# Side-chain replacements in a minibinder against a Roadblock/LC7 protein

The target is a Roadblock/LC7 domain-containing protein from Myxococcota.

Target sequence: MNWILEDRRSRRSTDRYIALRYQLEHTRGQGGLEALVLADEEGLVVASSGDATVCEELGAVAPLLGSTFLGRSMPPLLRGAEVAVRPVAVYGQNLFLASVGGGVARDAHMSTTKSGVERILVCN

Starting binder sequence: SSVSEEEVRRLKEALIRSFPEIFRDERKVREMLENWVKFGRKLARRRPEFAEEILRPVERGERALESGASLDALIFALAALMLRVAEVIRR

Modelled complex:
Amino acid sequence: MNWILEDRRSRRSTDRYIALRYQLEHTRGQGGLEALVLADEEGLVVASSGDATVCEELGAVAPLLGSTFLGRSMPPLLRGAEVAVRPVAVYGQNLFLASVGGGVARDAHMSTTKSGVERILVCN
Amino acid sequence: SSVSEEEVRRLKEALIRSFPEIFRDERKVREMLENWVKFGRKLARRRPEFAEEILRPVERGERALESGASLDALIFALAALMLRVAEVIRR
Repeated sequence: MNWILEDRRSRRSTDRYIALRYQLEHTRGQGGLEALVLADEEGLVVASSGDATVCEELGAVAPLLGSTFLGRSMPPLLRGAEVAVRPVAVYGQNLFLASVGGGVARDAHMSTTKSGVERILVCN
Repeated sequence: SSVSEEEVRRLKEALIRSFPEIFRDERKVREMLENWVKFGRKLARRRPEFAEEILRPVERGERALESGASLDALIFALAALMLRVAEVIRR
């Protein structure tokens, strides 16, 4: 169950959703990423920035990539594939932050964005 | 389209080196390969323009799962599929 999507009808949850959108849009712009998504364990997109088709595909695969590496960074050889995933654990639910593009600075942007997403979802 | 066997081998070796607790466990590798094969088939259906390209490593993975392949062969099949999926997603 995705409590974030279920809870979006409240004023506090609407504010969090807007904050997530802003965070992802900011990161995508700063990092030069092609796409950036936050997805749940079932591959449903919670928030995204970038082309809608790319984000939907990225969200669908994000739990699989995140589960394969058990939340650890992908080996450097996968950088040539230009896809990265970081798990985000919130109140017993696993979410996945996934990106396409971004070059050598991608990992730093992903780490910063993960922290920002965690603050948004946990803080308040 | 040009994922080389050398790239696949390098990824396989990096996976084993970086995640020995996972990639030395045949049960976990089989489970992962099964999940990736299922995803690859779904991706091929959603993106028919890339179906042949995706299904090639998918079918290799399926054959490895069915044939009693070695752990090394299973990880190789998994690595090949991972690289192909990542390439297609960007397109």

All structures and effects on binding are computed predictions, plausible perhaps, but not measured.

## Trial 1: Leu11 to Phe

Replacing Leu11 with Phe in the binder's first helix improves the modelled interface. Leucine only grazes target Leu77 and Leu78, whereas the ring rests against target Met74 and Pro75, suggesting that its extra reach suits this nonpolar patch. The variant becomes the reference, the design on which further trials build and against which they are judged.

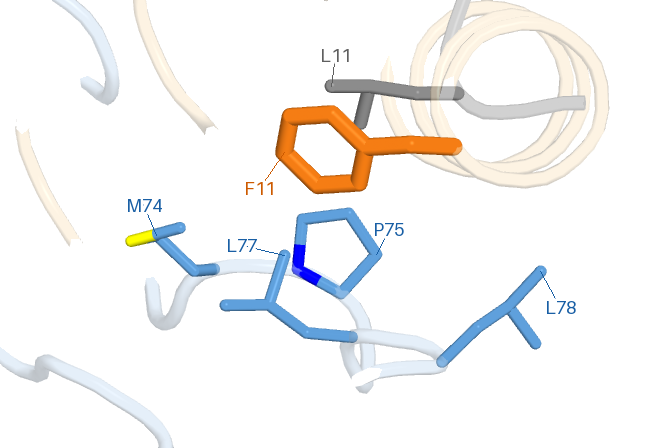
Leu11 to Phe, with the old side chain gray, the new one orange, and target Met74, Pro75, Leu77 and Leu78 blue. Dashes in these pictures mark polar contacts in a single prediction; a bond that most other predictions lack is treated as absent in the text.

## Trial 2: Arg46 to Ile

Predicted binding is weaker when Arg46, in binder helix 3, becomes Ile. Arginine forms a salt bridge with target Glu57, which an uncharged side chain cannot do. That loss is a likely cause, although the variant cannot be placed reliably.

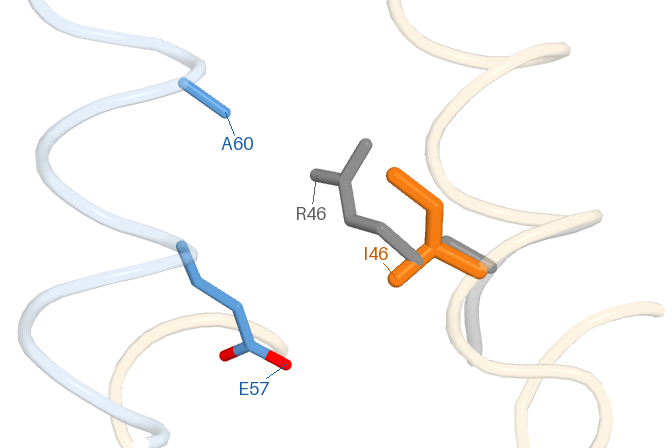
Arg46 to Ile, with target Glu57 and Ala60.

## Trial 3: Trp36 to Phe

With Trp36 to Phe, also in helix 3, the modelled interface deteriorates. Tryptophan lies against target Val61, Leu64 and Leu65 and hydrogen-bonds to Thr68. Phenylalanine, smaller and lacking a ring NH, keeps only the leucine contacts, and binder Arg90 leaves target Val100. These losses may each contribute.

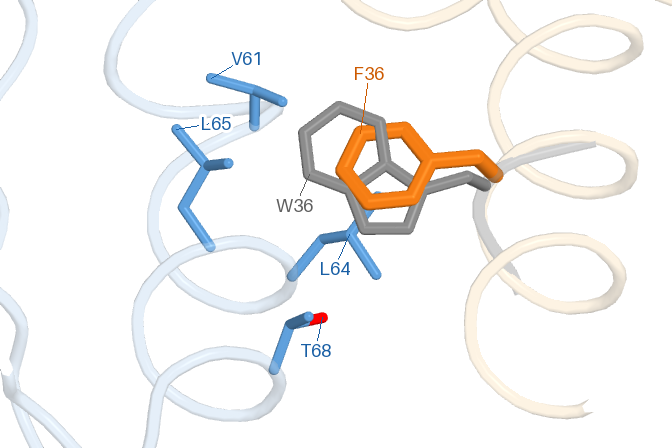
Trp36 to Phe, with target Val61, Leu64, Leu65 and Thr68.

## Trial 4: Met32 to Leu

Changing Met32 to Leu in helix 3 makes predicted binding much stronger. Both side chains sit against target Thr68, so the contacts do not explain the gain. Leucine is less flexible and may settle into place more easily. The replacement joins the reference.

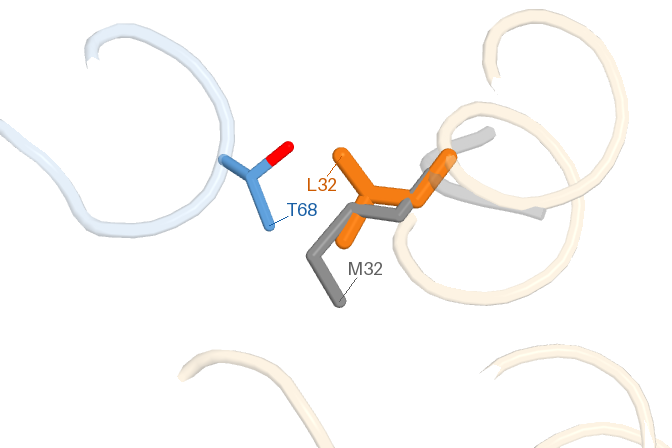
Met32 to Leu, with target Thr68.

## Trial 5: Phe39 to Val

The modelled interface deteriorates sharply when Phe39 becomes Val. From helix 3, the ring covers Ala60, Val61 and Leu64 on a target helix. The variant has no dependable predicted placement, but valine is probably too short to span that surface.

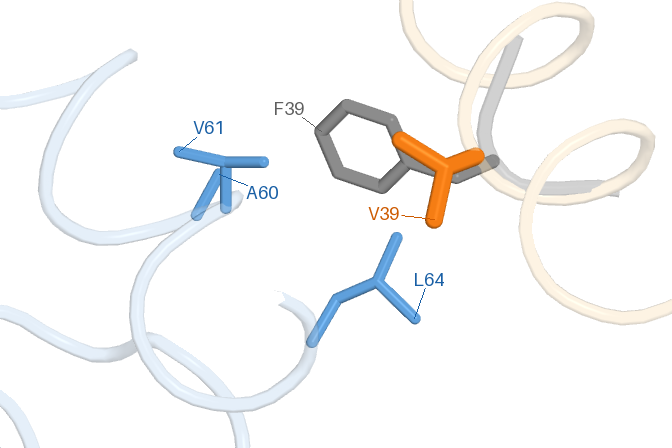
Phe39 to Val, overlaid on the reference pose, with target Ala60, Val61 and Leu64.

## Trial 6: Phe11 to Trp

Enlarging Phe11 to Trp leaves predicted binding about the same. Either ring meets target Met74, Pro75 and Leu77, while binder Ala14 loses touch with target Pro75 in the variant. The added bulk appears to offer little, and Phe11 stays.

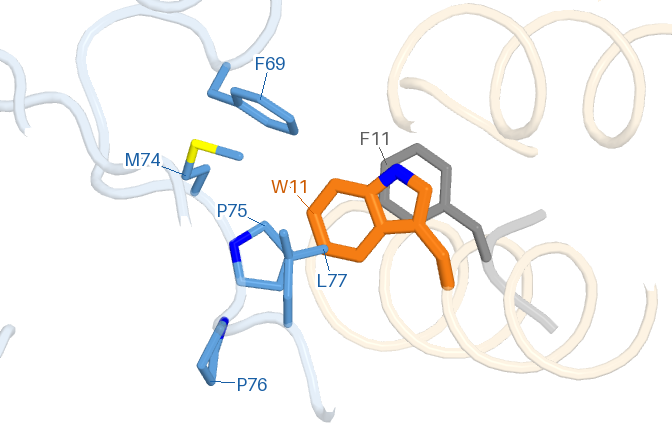
Phe11 to Trp, with target Met74, Pro75 and Leu77.

## Trial 7: Arg46 to Glu

Arg46 to Glu gives much weaker predicted binding. The salt bridge to target Glu57 disappears, and the new glutamate finds no lasting partner, plausibly because like charges repel. Together with the isoleucine trial, this argues for a positive charge here.

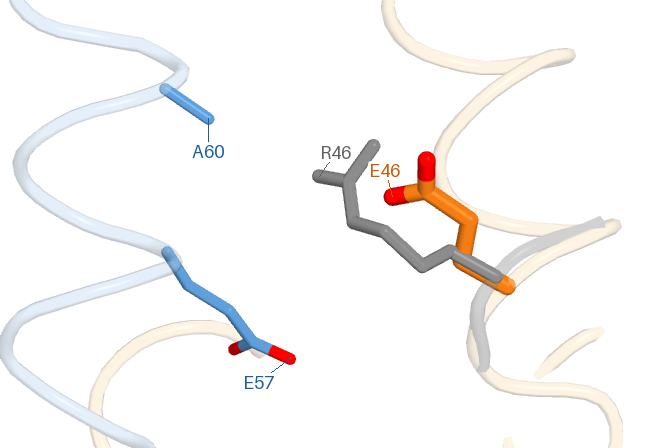
Arg46 to Glu, with target Glu57 and Ala60.

## Trial 8: Ala86 to Phe

In binder helix 5, Ala86 to Phe improves the modelled interface. Alanine hardly reaches Val83 on a target strand, whereas phenylalanine engages it along with target Leu65 and Met74. The ring seems to fill unused hydrophobic space, and it is carried forward.

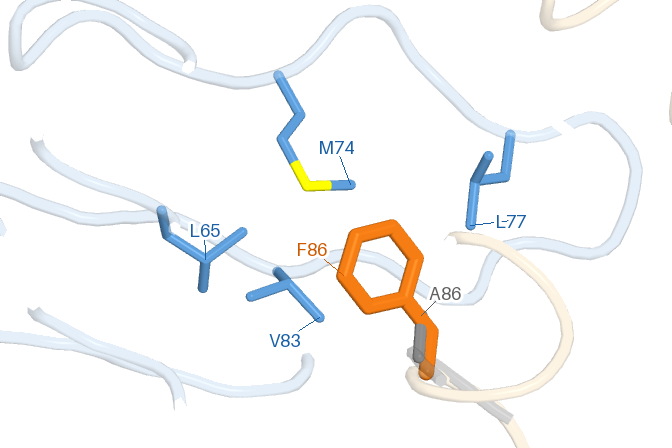
Ala86 to Phe, with target Leu65, Met74, Leu77 and Val83.

## Trial 9: Ile89 to Phe

A turn further along helix 5, Ile89 to Phe makes predicted binding far weaker. The ring retains isoleucine's contacts with target Glu57 and Leu58 and adds Val61, Val83 and Val100. Binder Glu21 and Leu43 also gain contacts, but binder Arg90 loses both its salt bridge to target Glu34 and its contact with Val100. The ring may displace its neighbor, so touching more of the target need not help.

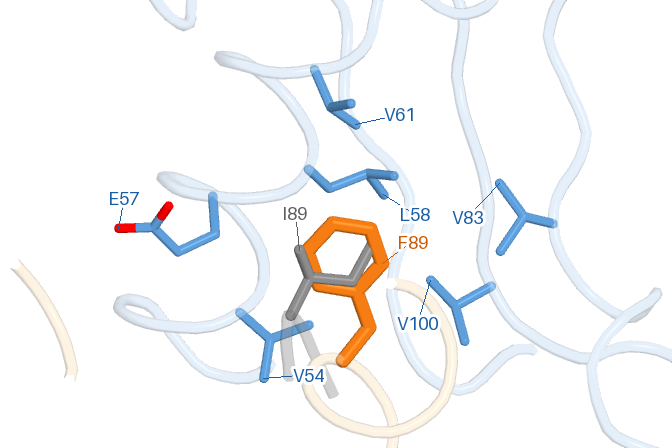
Ile89 to Phe, with target Glu57, Leu58, Val61, Val83 and Val100.

## Trial 10: Phe19 to Tyr

The modelled interface is no better or worse for Phe19 to Tyr, in a binder loop. Both rings lie against target Phe69, Arg72 and Pro75. The hydroxyl adds a hydrogen bond to the backbone of target Ser73, and binder Phe23 now meets target Phe69. The bond may merely repay the cost of shedding water, and the reference keeps Phe19.

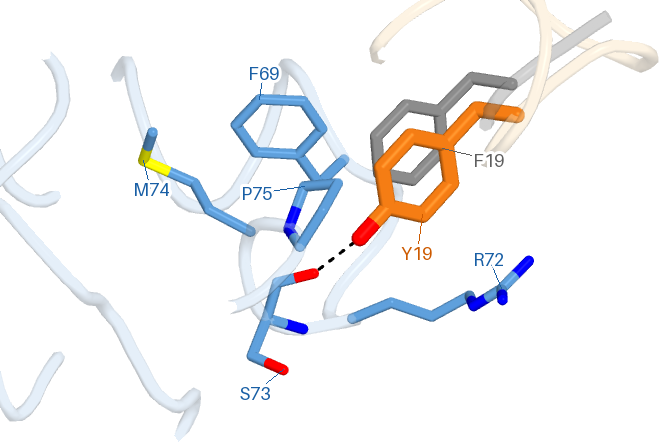
Phe19 to Tyr, with target Phe69, Arg72, Ser73 and Pro75.

## Trial 11: Ala14 to Trp

Ala14 to Trp, in helix 1, has little effect on predicted binding. Alanine touches target Pro75, and tryptophan extends this to Phe69, Met74 and Leu78. Other contacts shift: binder Phe11 trades target Leu77 for Leu78, binder Leu15 loses Pro75, and helix 5 picks up target Ala81. Gains and losses may cancel, and Ala14 remains.

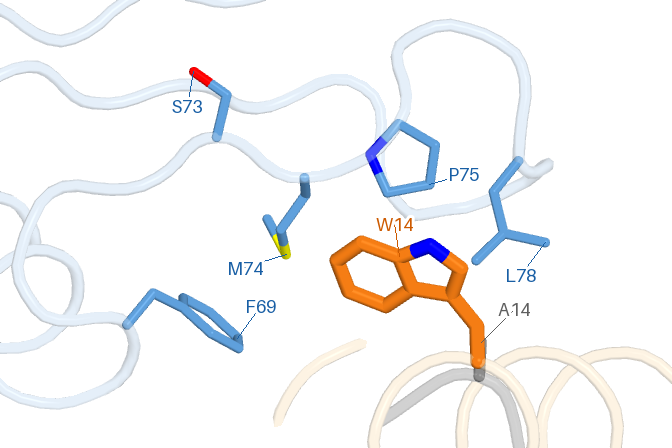
Ala14 to Trp, with target Phe69, Met74, Pro75 and Leu78.

## Trial 12: Ser18 to Gln and Val88 to Ile

Made together, Ser18 to Gln in helix 1 and Val88 to Ile in helix 5 strengthen predicted binding. Position 18 goes from brushing target Arg72 and Pro75 to brushing Pro76, and neither residue at 88 consistently reaches the target. Binder Ala14 and Leu15 lose target Pro75, and binder Phe86 loses target Met74. These contacts do not account for the gain, and neither replacement can be credited alone. Both enter the reference.

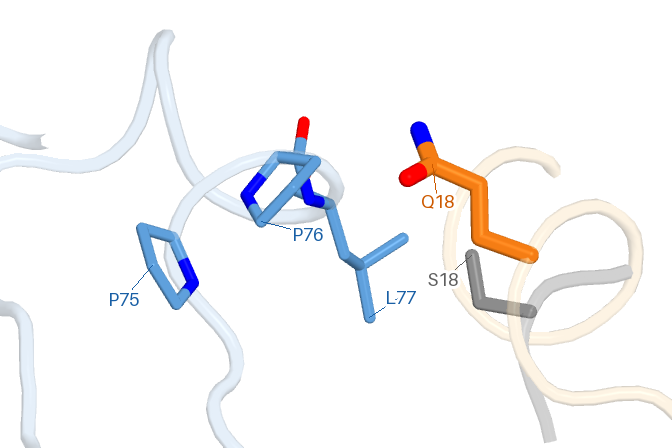
Ser18 to Gln, with target Pro75, Pro76 and Leu77.

## Trial 13: Trp36 to Phe

On the updated reference, Trp36 to Phe leaves predicted binding essentially level. The target Val61 contact and Thr68 hydrogen bond vanish again, as do some contacts elsewhere. However, binder Ala14 and Gln18 gain target Met74, and binder Asn35 gains target Leu64, which may compensate. A replacement's cost seems to depend on its surroundings. Trp36 is retained.

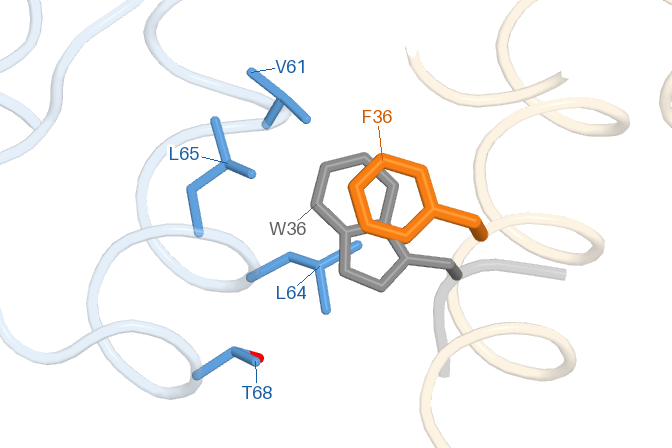
Trp36 to Phe, with target Val61, Leu64, Leu65 and Thr68.

## Trial 14: Leu15 to Glu

With Leu15 to Glu in helix 1, the modelled interface deteriorates greatly. Leucine leans on target Phe69, while glutamate only skims Met74 and Pro75. Although binder Phe86 regains target Met74, placing a charge among these nonpolar groups is probably costly.

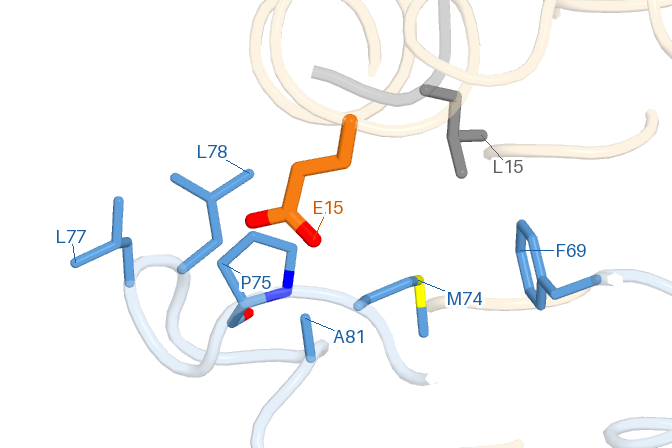
Leu15 to Glu, with target Phe69, Met74 and Pro75.

## Trial 15: Asn35 to Gly and Trp36 to Phe

Pairing Asn35 to Gly with Trp36 to Phe weakens predicted binding. Position 35 stays at the fringe of target Leu64, and Phe36 keeps the nonpolar contacts but lacks the bond to target Thr68. Helix 1 gains contact with target Pro75, while binder Leu15, Ile22 and Phe39 lose target Phe69, Leu70 and Leu64, respectively. Since Phe36 alone is neutral on this reference, suspicion falls on glycine or the combination, perhaps through loosening helix 3.

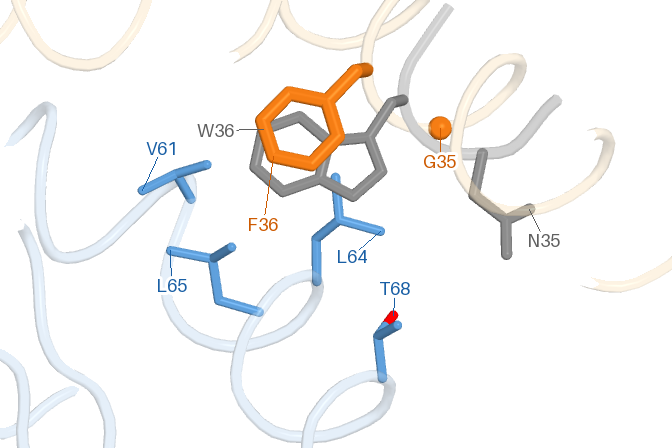
Asn35 to Gly and Trp36 to Phe, with target Val61, Leu64, Leu65 and Thr68.

## Trial 16: Ile22 to Val

Predicted binding holds steady when Ile22, in binder helix 2, becomes Val. The shorter side chain gives up target Phe69 but keeps Leu70, which binder Glu21 now touches too, possibly offsetting the loss. The reference is unchanged.

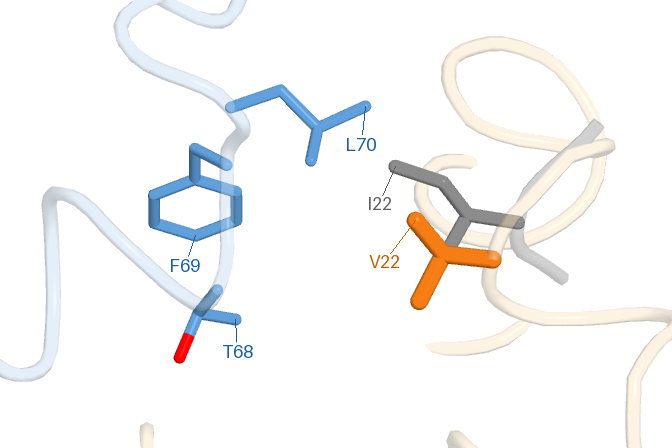
Ile22 to Val, with target Thr68, Phe69 and Leu70.

## Trial 17: Phe39 to Leu

Phe39 to Leu weakens predicted binding severely. Leucine keeps target Val61 and Leu64 but misses Ala60, and new contacts between helix 1 and target Pro75 do not make up for it. As with valine, hydrophobicity alone seems insufficient without the broad, flat ring.

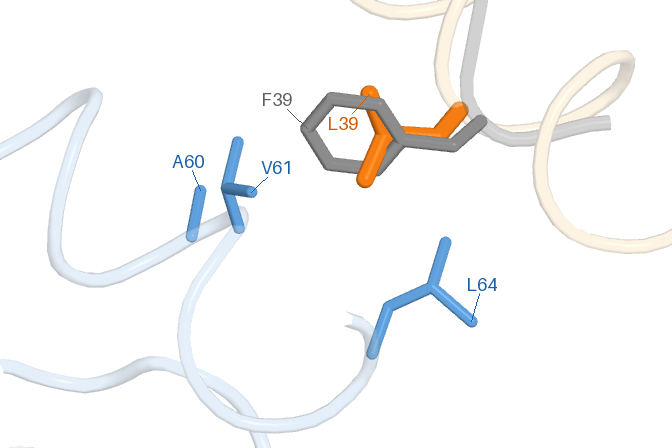
Phe39 to Leu, with target Ala60, Val61 and Leu64.

## Trial 18: Leu43 to Arg

Replacing Leu43 with Arg in helix 3 makes no clear difference to predicted binding. Leucine scarcely meets target Glu57, whereas arginine forms a salt bridge with it. Binder Arg46 loses its own bridge to that residue, however, and binder Arg90 loses one to target Glu82. Despite added contacts with target Pro75 and Arg79, this looks like an even exchange, and Leu43 stays.

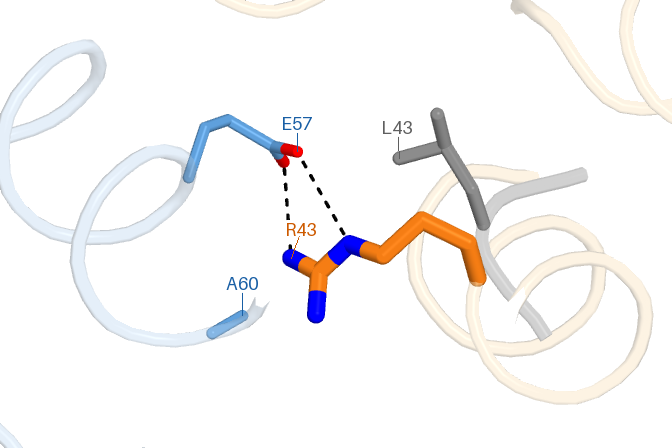
Leu43 to Arg, with target Glu57 and Ala60.

## The resulting design

The best design comes from trial 12, with much stronger predicted binding than the start. It carries Leu11 to Phe, Ser18 to Gln, Met32 to Leu, Ala86 to Phe and Val88 to Ile.

Final binder sequence: SSVSEEEVRRFKEALIRQFPEIFRDERKVRELLENWVKFGRKLARRRPEFAEEILRPVERGERALESGASLDALIFALAALMLRVFEIIRR

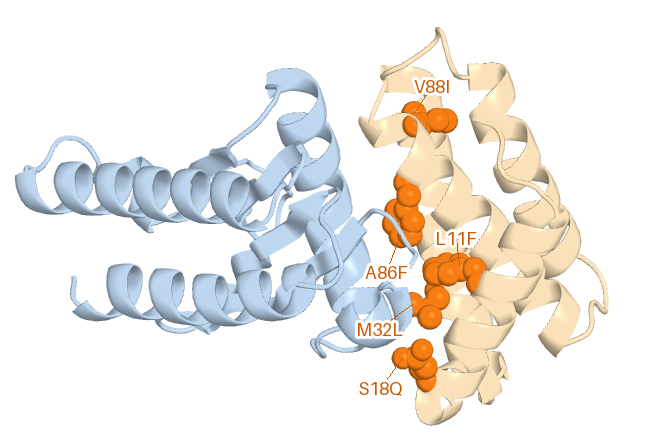
The final complex, with the target pale blue, the binder pale orange, and side chains that differ from the start as orange spheres.

## What this target wants from a binder

The predictions favor well-fitted hydrophobic side chains along the target's helical surface from Ala60 to Phe69. On the binder, that means leucine at 15 and 32 and phenylalanine at 39 and 86. Tryptophan is the safer choice at 36, though phenylalanine is tolerated in one background. At 11, phenylalanine suffices for the region around target Met74 and Pro75.

Around this core, the models favor complementary charges, especially binder Arg46 facing target Glu57. In the final model, binder Arg47 also pairs with target Glu57, binder Glu21 with target Arg72, and binder Arg90 with target Glu34 and Glu82, though these are not tested directly.

The predictions argue against shrinking binder Phe39, putting an acid at 15, removing the positive charge at 46, enlarging Ile89 to Phe, or combining Gly35 with Phe36. Extra bulk or polar bonds at 14, 19 and 43 bring no clear predicted benefit, so weigh each new contact against those it displaces.